# Fitting a minibinder to a DUF982 protein

How do you grip a surface that is part helix and part loop, with greasy side chains lying beside charged ones and exposed backbone? A binder has to cover the nonpolar patches while finding partners for any polar groups it takes away from water. That is the problem posed by our target, a DUF982 domain-containing protein from Mesorhizobium. Every structure and binding effect here is computed rather than measured.

Here is the target: MSQKHRDLDYLIQHYIECRRGKPWPLSVSAAVVAIRTVFRGCLASDYELATLIARAAVSRGQIVDFDLNEPAQAA

And here is the starting binder, 78 residues long: MSEKELLERLALNYRISKLGGFSSIEELEKSKGKNGKKGKKLVKEVKKMSVKELKDEIAKQFKSKKAAEKFLKNLLKQ

Modelled complex:
């Protein structure tokens, strides 16, 4: 749990940093796909990942597009 | 970052998204002319909001109030 949680946090921060300077808002759905592509052992739901990504992005002052379609009903 | 500050950034996210053409708060604040003036005004307006007002503003970015409430609950529990 602890090591994989640190790996997830580093990947999210890295993704957000690599996007810095782009002229369009950060897509939450695209970020979830990207993280899952690199971190295949991730146990977090799409909703949990979306929350972590959005938290990290807005903490850095980036504008986020909340485009994940089923945050309330997805299993 | 404090809980209030996180809510403020999420509320700003909505207002800046409505303006269009910006990918960061810093980009908006450094803009010259009308957009830079609007950006500084939006920041001031959001900082005056109560927690309830901030949550209501954030909810406008979601397809339903239920979805927004679930997101905020998850966000604030860490």
């Amino acid at each position: 749990m602890s090591q994989k949680h640190r790996d997830l946090d580093y990947l999210i921060q890295h993704y957000i940093e690599c996007r810095r300077g782009k002229p369009w808002p950060l897509s939450v759905s695209a970020a979830v796909v990207a993280i899952r592509t690199v971190f295949r052992g991730c146990l977090a739901s799409d909703y949990e990942l979306a929350t972590l990504i959005a938290r990290a992005a807005v903490s850095r002052g980036q504008i986020v597009d909340f485009d994940l379609n089923e945050p309330a009903q997805a299993a | 970052m404090s809980e209030k500050e996180l809510l403020e950034r999420l509320a700003l996210n909505y207002r800046i998204s409505k303006l269009g053409g910006f990918s960061s708060i810093e980009e908006l604040e450094k803009s010259k002319g009308k957009n830079g003036k609007k950006g500084k005004k939006l920041v001031k307006e959001v900082k005056k909001m109560s927690v309830k007002e901030l949550k209501d503003e954030i909810a406008k970015q979601f397809k339903s109030k239920k979805a927004a409430e679930k997101f905020l609950k998850n966000l604030l529990k860490q």

The binder's first helix lies across target R55, V58, I63 and V64, while its fifth meets target Y47, T51, A54 and F66. Each round mutates the best binder so far, which we call the parent.

## Round 1: S24→T/F62→Y

We begin in the binder's loops, where S24 grazes target G61, Q62 and I63, and F62 rests on target F66. With S24→T/F62→Y, the binder is predicted to hold the target less tightly. No reliable pose emerges. Threonine's branch or tyrosine's hydroxyl may fit poorly, but we cannot separate them. The parent stays.

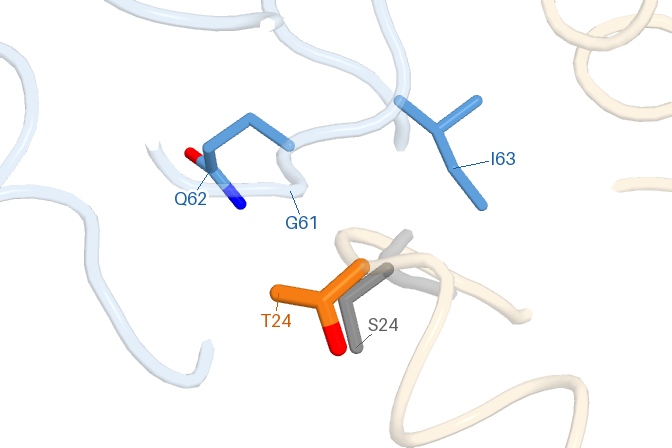
S24→T near target G61, Q62 and I63, with the old side chain gray, the new one orange and target residues blue. Each close-up shows one of several predicted models, with close polar atoms joined by dashes; some don't hold up in repeat predictions, and the text doesn't count them.

## Round 2: L42→M

Binder L42, in helix 3, has no lasting contact with the target. The L42→M variant is expected to bind about as well. Methionine makes no steady contact either, which probably explains the indifference, and we keep the parent.

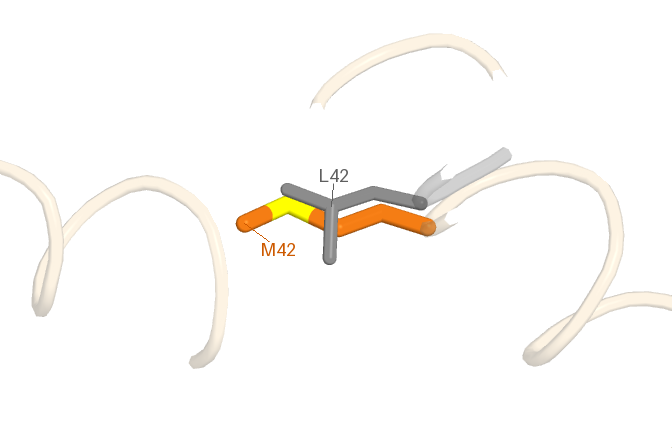
L42→M, with no target residue near enough to draw.

## Round 3: I16→P/K70→R

Binder I16, in helix 1, leans on target I63, and K70, in helix 5, on target Y47. In the prediction, I16→P/K70→R seems to hurt binding. The variant cannot be placed with confidence and is dropped. Proline is the natural suspect, since it lacks the amide hydrogen a helix uses, though this pair alone cannot prove it.

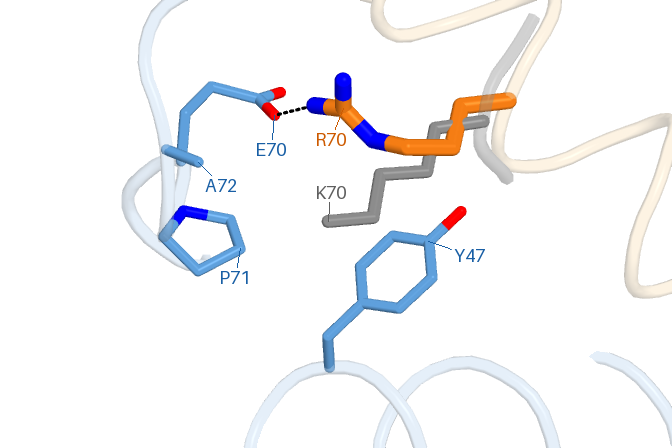
K70→R beside target Y47, E70, P71 and A72.

## Round 4: L76→F

Binder L76 belongs to helix 5 but does not steadily touch the target. In the L76→F variant, modelled recognition of the target is intact. The larger ring finds no lasting partner, and the parent is unchanged.

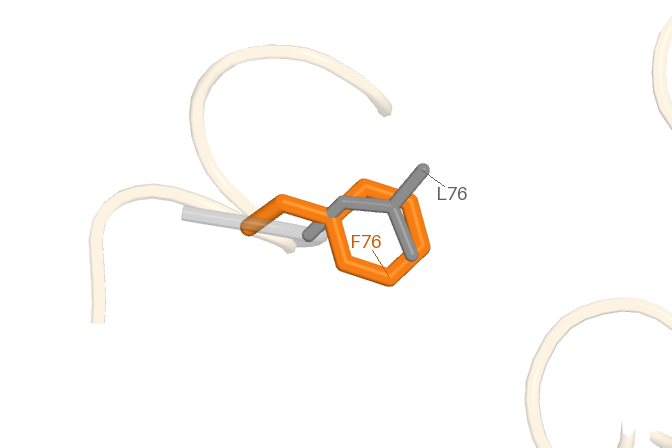
L76→F, with no target residue within drawing range.

## Round 5: A67→P

Earlier in that helix, binder A67 just brushes target Y47. With A67→P, the modelled binder appears to bind just as tightly. Proline settles against target Y47 and binder K63 reaches target N69, while binder N13 loses its packing on target V64. These shifts may cancel, and the mutation is not kept.

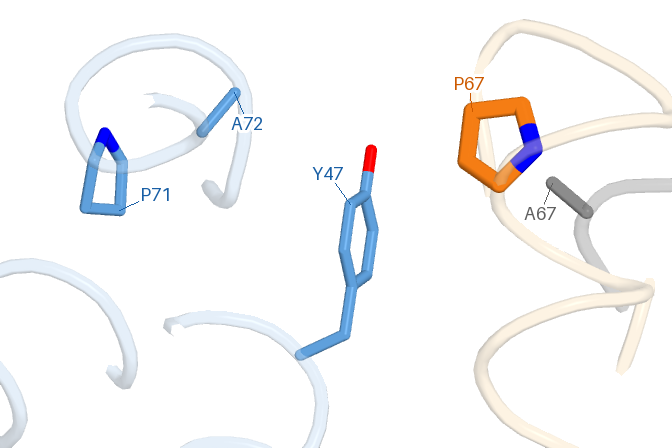
A67→P near target Y47, P71 and A72.

## Round 6: Q78→H

At the binder's C-terminus, Q78 skims target R55. The Q78→H variant is predicted to bind about as well. Histidine only grazes target L52 and R55, presumably too lightly to matter, so glutamine stays.

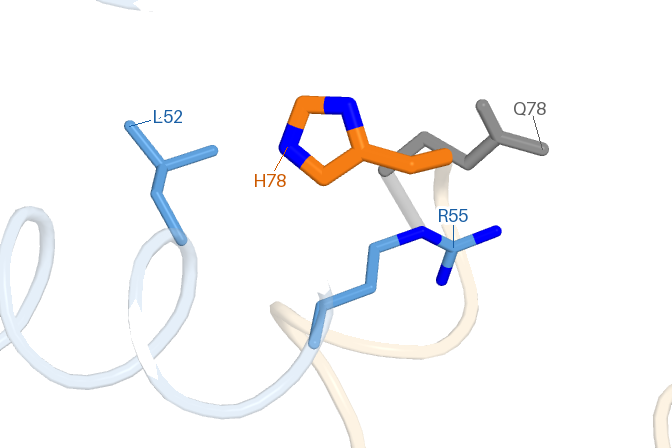
Q78→H beside target L52 and R55.

## Round 7: R9→K/I25→A

Binder R9, in helix 1, lies on target V58 and hydrogen-bonds to the backbone of V58 and S59. Binder I25, in helix 2, meets target G61 through packing and a bond between backbones. Computationally, R9→K/I25→A seems not to matter for binding. Lysine touches both target residues without the hydrogen bonds, and alanine retains the backbone bond. Perhaps that suffices, but the parent stands.

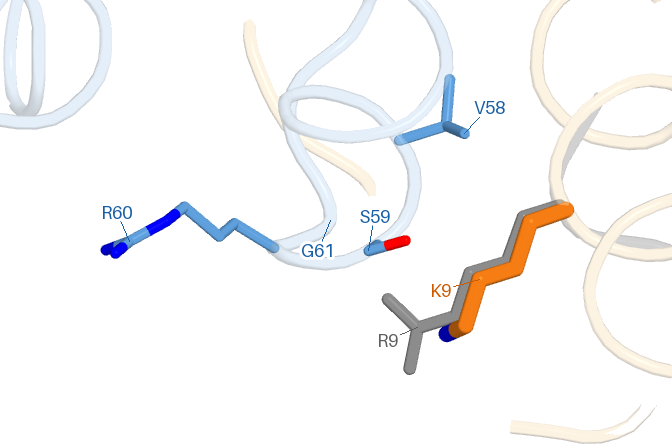
R9→K alongside target V58, S59, R60 and G61.

## Round 8: L42→M/K70→R

Now familiar mutations are paired: binder L42 is off the interface, and K70 lies against target Y47. In the L42→M/K70→R variant, predicted recognition is better, and this becomes the parent.

Methionine still has no steady contact, while arginine rests on target Y47, where its flat guanidinium group may suit the aromatic ring. Since L42→M alone was neutral, arginine probably supplies the gain, perhaps with methionine's help. That also points toward proline as the trouble in round 3.

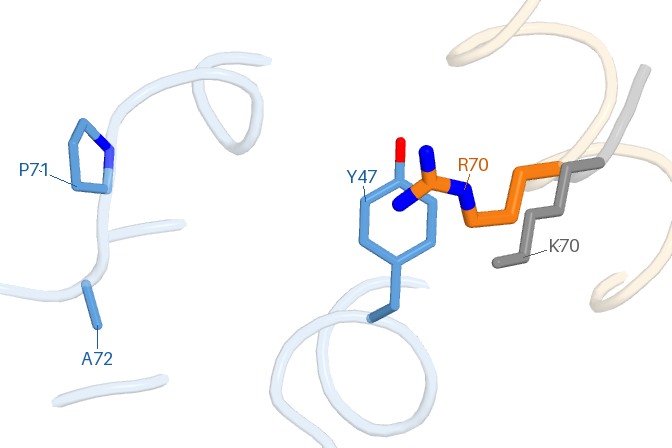
K70→R with target Y47, P71 and A72.

## Round 9: L10→Y/N13→W

In helix 1, binder L10 touches target V58 and F66. Binder N13 sits against target I63 and V64, hydrogen-bonding to the V64 backbone. With L10→Y/N13→W, the binder is predicted to bind far less tightly. There is no dependable pose, and the pair is discarded. The big rings may crowd the interface, and tryptophan cannot reproduce asparagine's amide.

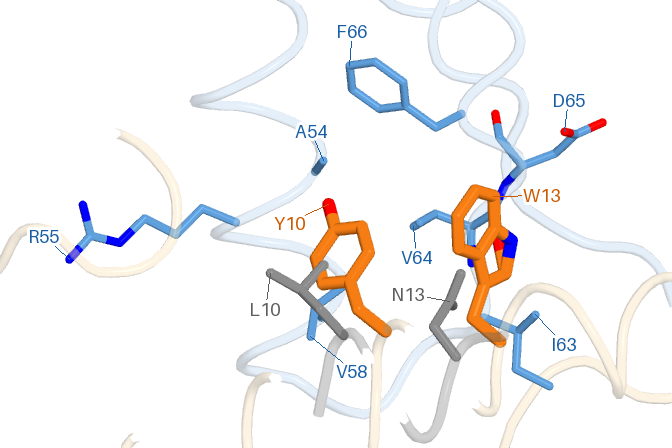
N13→W and L10→Y among target A54, R55, V58, I63, V64, D65 and F66.

## Round 10: N13→M/E26→G

Binder N13, the partner of target V64, now changes along with E26, a helix 2 residue without steady target contact. The N13→M/E26→G variant is computed to bind much worse. It has no trustworthy pose and is set aside. Methionine's side chain cannot replace the hydrogen bond, a plausible cause, although glycine could also loosen helix 2.

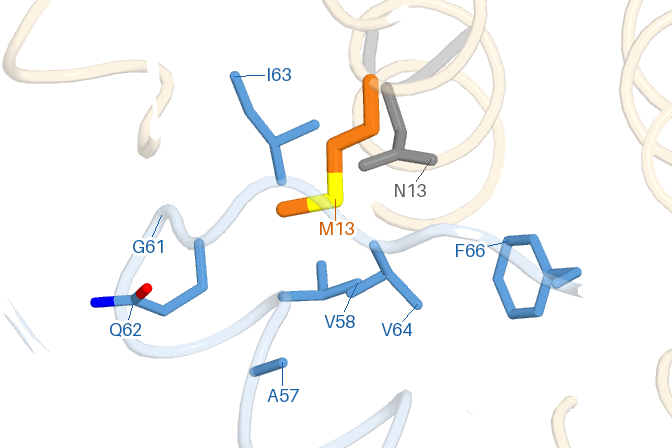
N13→M amid target A57, V58, G61, Q62, I63, V64 and F66.

## Round 11: N13→L/S17→Q

Here binder N13 changes with S17, which sits a turn along helix 1 and lightly touches the same target residues, I63 and V64. By prediction, N13→L/S17→Q seems to hurt binding badly. The pose is uncertain, and the parent remains.

Leucine is roughly asparagine's size, so bulk alone is an unlikely explanation. Every N13 replacement removes the amide that bonds to the target backbone. That is suggestive, though each comes with a second mutation.

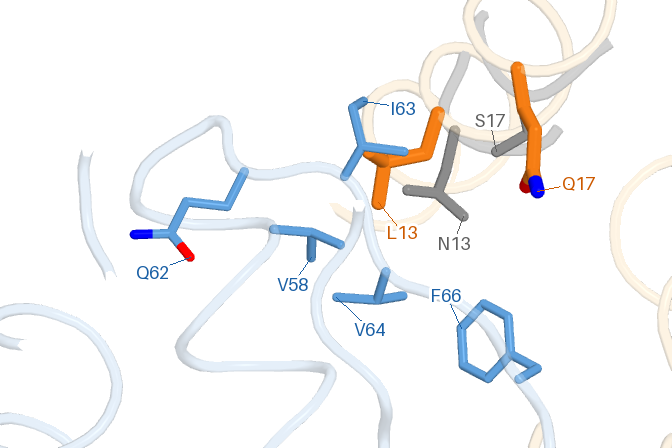
N13→L and S17→Q, laid onto the parent's pose, near target V58, Q62, I63, V64 and F66.

## Round 12: E8→I/Q78→L

Binder E8, in helix 1, has no stable target contact, and terminal Q78 brushes target L52 and R55. In the E8→I/Q78→L variant, computed recognition is better, and both mutations go forward.

Neither new side chain steadily touches the target. Elsewhere, binder I25 gains packing on target V58 and I63, and binder E26 forms a backbone bond with target G61. Binder L10 leaves target F66, and binder R9 and S23 lose hydrogen bonds to target S59 and K22, respectively. The binder may seat differently, but the contacts do not tell us which mutation is responsible.

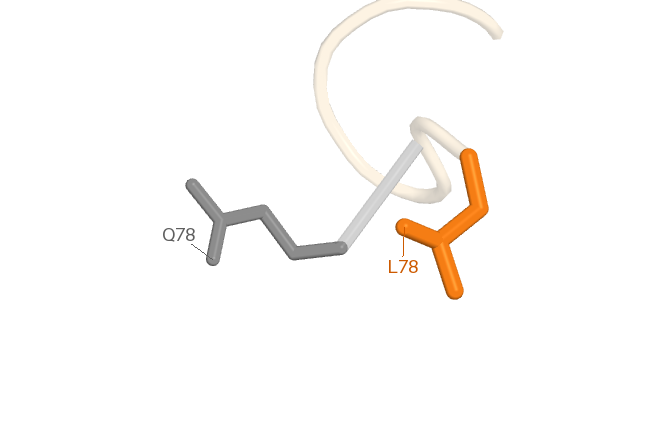
Q78→L, with the old binder laid onto the new pose and no target residue close enough to show.

## Round 13: L10→F/K63→Y

Binder L10 now rests on target V58, while K63, in a binder loop, touches and hydrogen-bonds to target N69. With L10→F/K63→Y, the binder is expected to bind far less tightly, so we keep the parent.

Phenylalanine reaches target A54, R55, V58 and F66, yet binder I25 loses its packing. Tyrosine touches target N69 without the hydrogen bond. The ring at position 10 may wedge the surfaces apart, or the lost bond may matter. More contact at one position need not improve the whole.

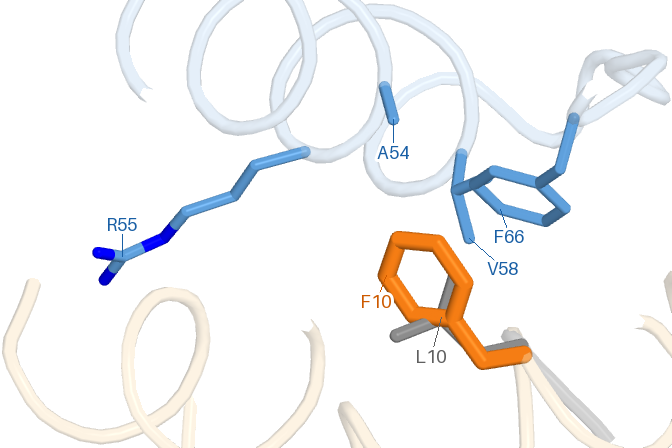
L10→F among target A54, R55, V58 and F66.

## Round 14: L76→F

We return to binder L76, still without a steady target partner. The L76→F variant is predicted to bind better, and it becomes the parent.

The ring only grazes target R55, but the backbone of binder L75 gains a hydrogen bond to that arginine, and binder L78 settles on target E48. Phenylalanine may help position the end of helix 5. The same mutation was neutral in round 4, so its value apparently depends on the intervening changes, perhaps the nearby leucine at 78.

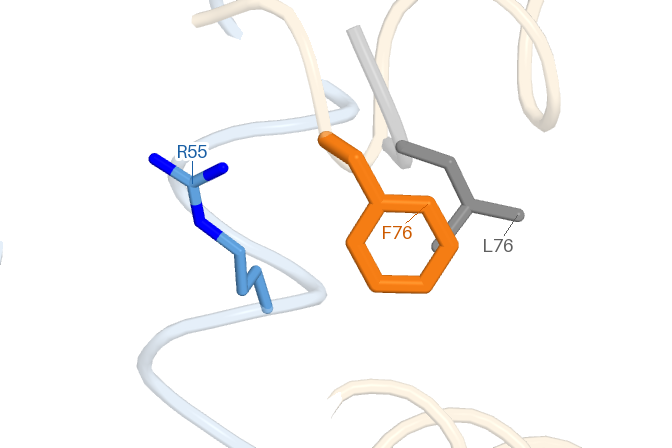
L76→F next to target R55.

## Round 15: M1→S/S17→M

The binder's N-terminal M1 lies against target S59, while its S17 currently has no lasting contact. In the model, M1→S/S17→M seems to make no difference to binding. Serine loses the terminal contact, and the new methionine meets target P25, I63 and D65, while binder I25 loses its packing. Gains may offset losses, and neither mutation is retained.

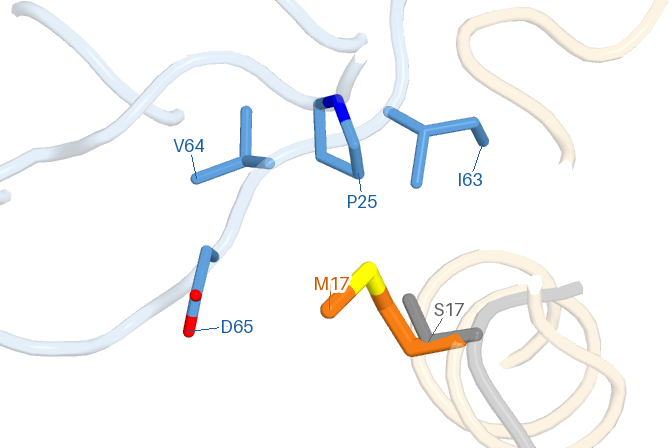
S17→M near target P25, I63, V64 and D65.

## Round 16: S23→R/I25→S

Binder S23, in a loop, touches target P23. Binder I25 covers target V58, G61 and I63 and bonds to the G61 backbone. In the S23→R/I25→S variant, predicted recognition is far poorer, and the parent stays.

Arginine still touches target P23, but serine hardly reaches target G61 and I63, and binder positions 25 and 26 both lose their backbone bonds to G61. Alanine at 25 kept its bond and was tolerated in an earlier parent, so losing this pairing may be the real cost. Either mutation could cause that.

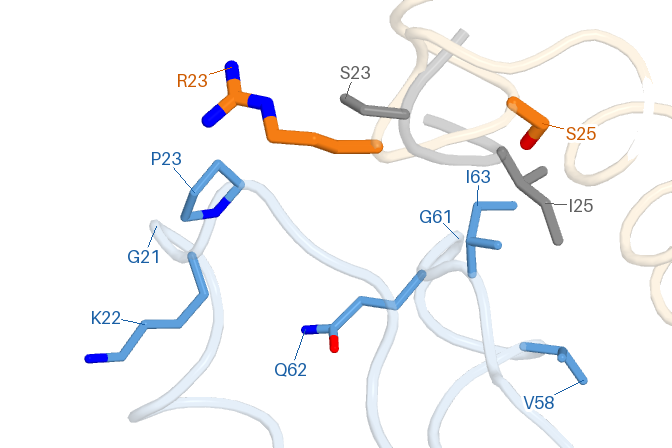
I25→S and S23→R with target G21, K22, P23, V58, G61, Q62 and I63.

## Round 17: L6→M/F71→R

Binder L6, in helix 1, leans on target R55, and binder F71, in helix 5, nestles among target T51, A54 and F66. With L6→M/F71→R, the modelled binder appears to bind much less tightly.

Methionine shifts to target V58. Arginine touches target Y47 and F66 but abandons T51 and A54. Putting a charge in this largely nonpolar patch is probably costly, though its effect is not isolated. We drop the pair.

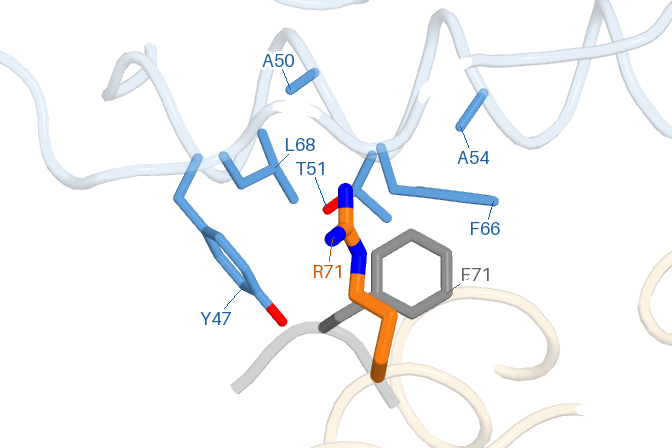
F71→R among target Y47, A50, T51, A54, F66 and L68.

## Round 18: R9→L/N35→K

Binder R9 touches target V58 and bonds to its backbone, while binder N35, in helix 3, has no steady contact. The R9→L/N35→K variant is computed to bind about as well, and is not adopted.

Leucine keeps the packing, and lysine stays off the interface. A salt bridge between binder E26 and target R20 also disappears. As in round 7, the hydrogen bonding of binder R9 looks dispensable.

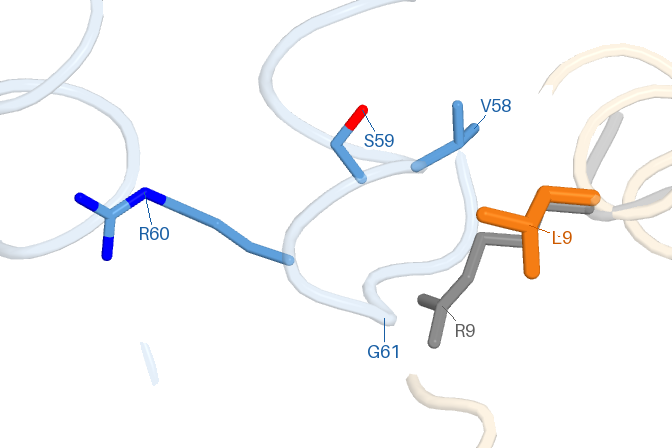
R9→L alongside target V58, S59, R60 and G61.

## Round 19: L10→A/F62→W

Binder L10 contacts target V58, and binder F62 contacts target F66. The prediction is that L10→A/F62→W hurts binding severely, so the parent stands.

Alanine scarcely reaches target V58, tryptophan remains on target F66, and binder L6 slips from target R55 to S59. Alanine may leave a gap, or tryptophan may be too bulky. We cannot assign the loss to either.

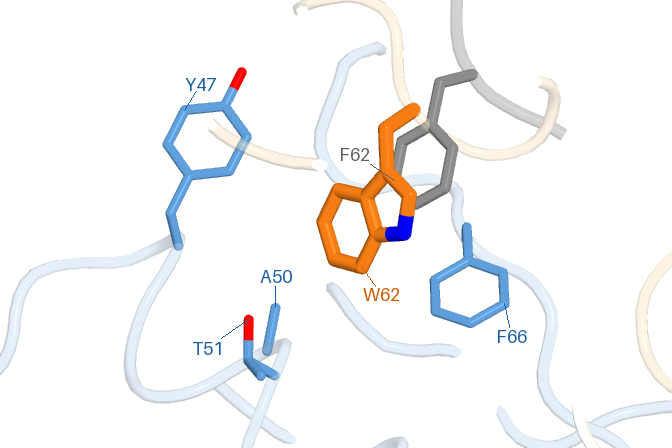
F62→W near target Y47, A50, T51 and F66.

## What this target wants

The best design comes from round 14. It carries E8→I/L42→M/K70→R/L76→F/Q78→L and is predicted to bind far better than the start, with a confidently modelled interface.

Here is its sequence: MSEKELLIRLALNYRISKLGGFSSIEELEKSKGKNGKKGKKMVKEVKKMSVKELKDEIAKQFKSKKAAERFLKNLFKL

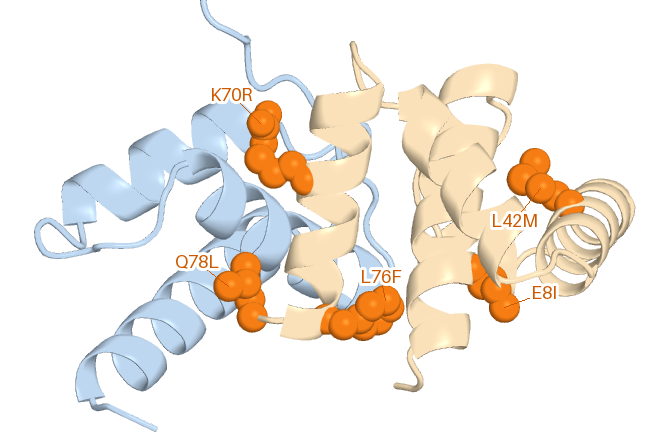
The final complex, with the target pale blue, the binder pale orange and side chains that differ from the start as orange spheres.

The predictions favor nonpolar packing held in register by bonds to the target's backbone. For packing, that means a medium aliphatic residue at binder position 10 against target V58, and phenylalanines at binder 62 and 71 around target F66. For register, it means asparagine at binder 13 bonding to target V64, and the backbone of binder 25 and 26 pairing with target G61. These preferences are inferred from paired mutations.

At the edges, the predictions favor arginine at binder 70 against target Y47, and phenylalanine at binder 76 alongside a leucine at 78, which ends up on target E48, T51 and L52. Binder position 9 tolerates lysine or leucine, both of which still reach target V58.

They argue against proline at binder 16, rings or a very small side chain at 10, removing the amide at 13, enlarging 62, placing a charge at 71, and changes that pull helix 2 away from the target's backbone.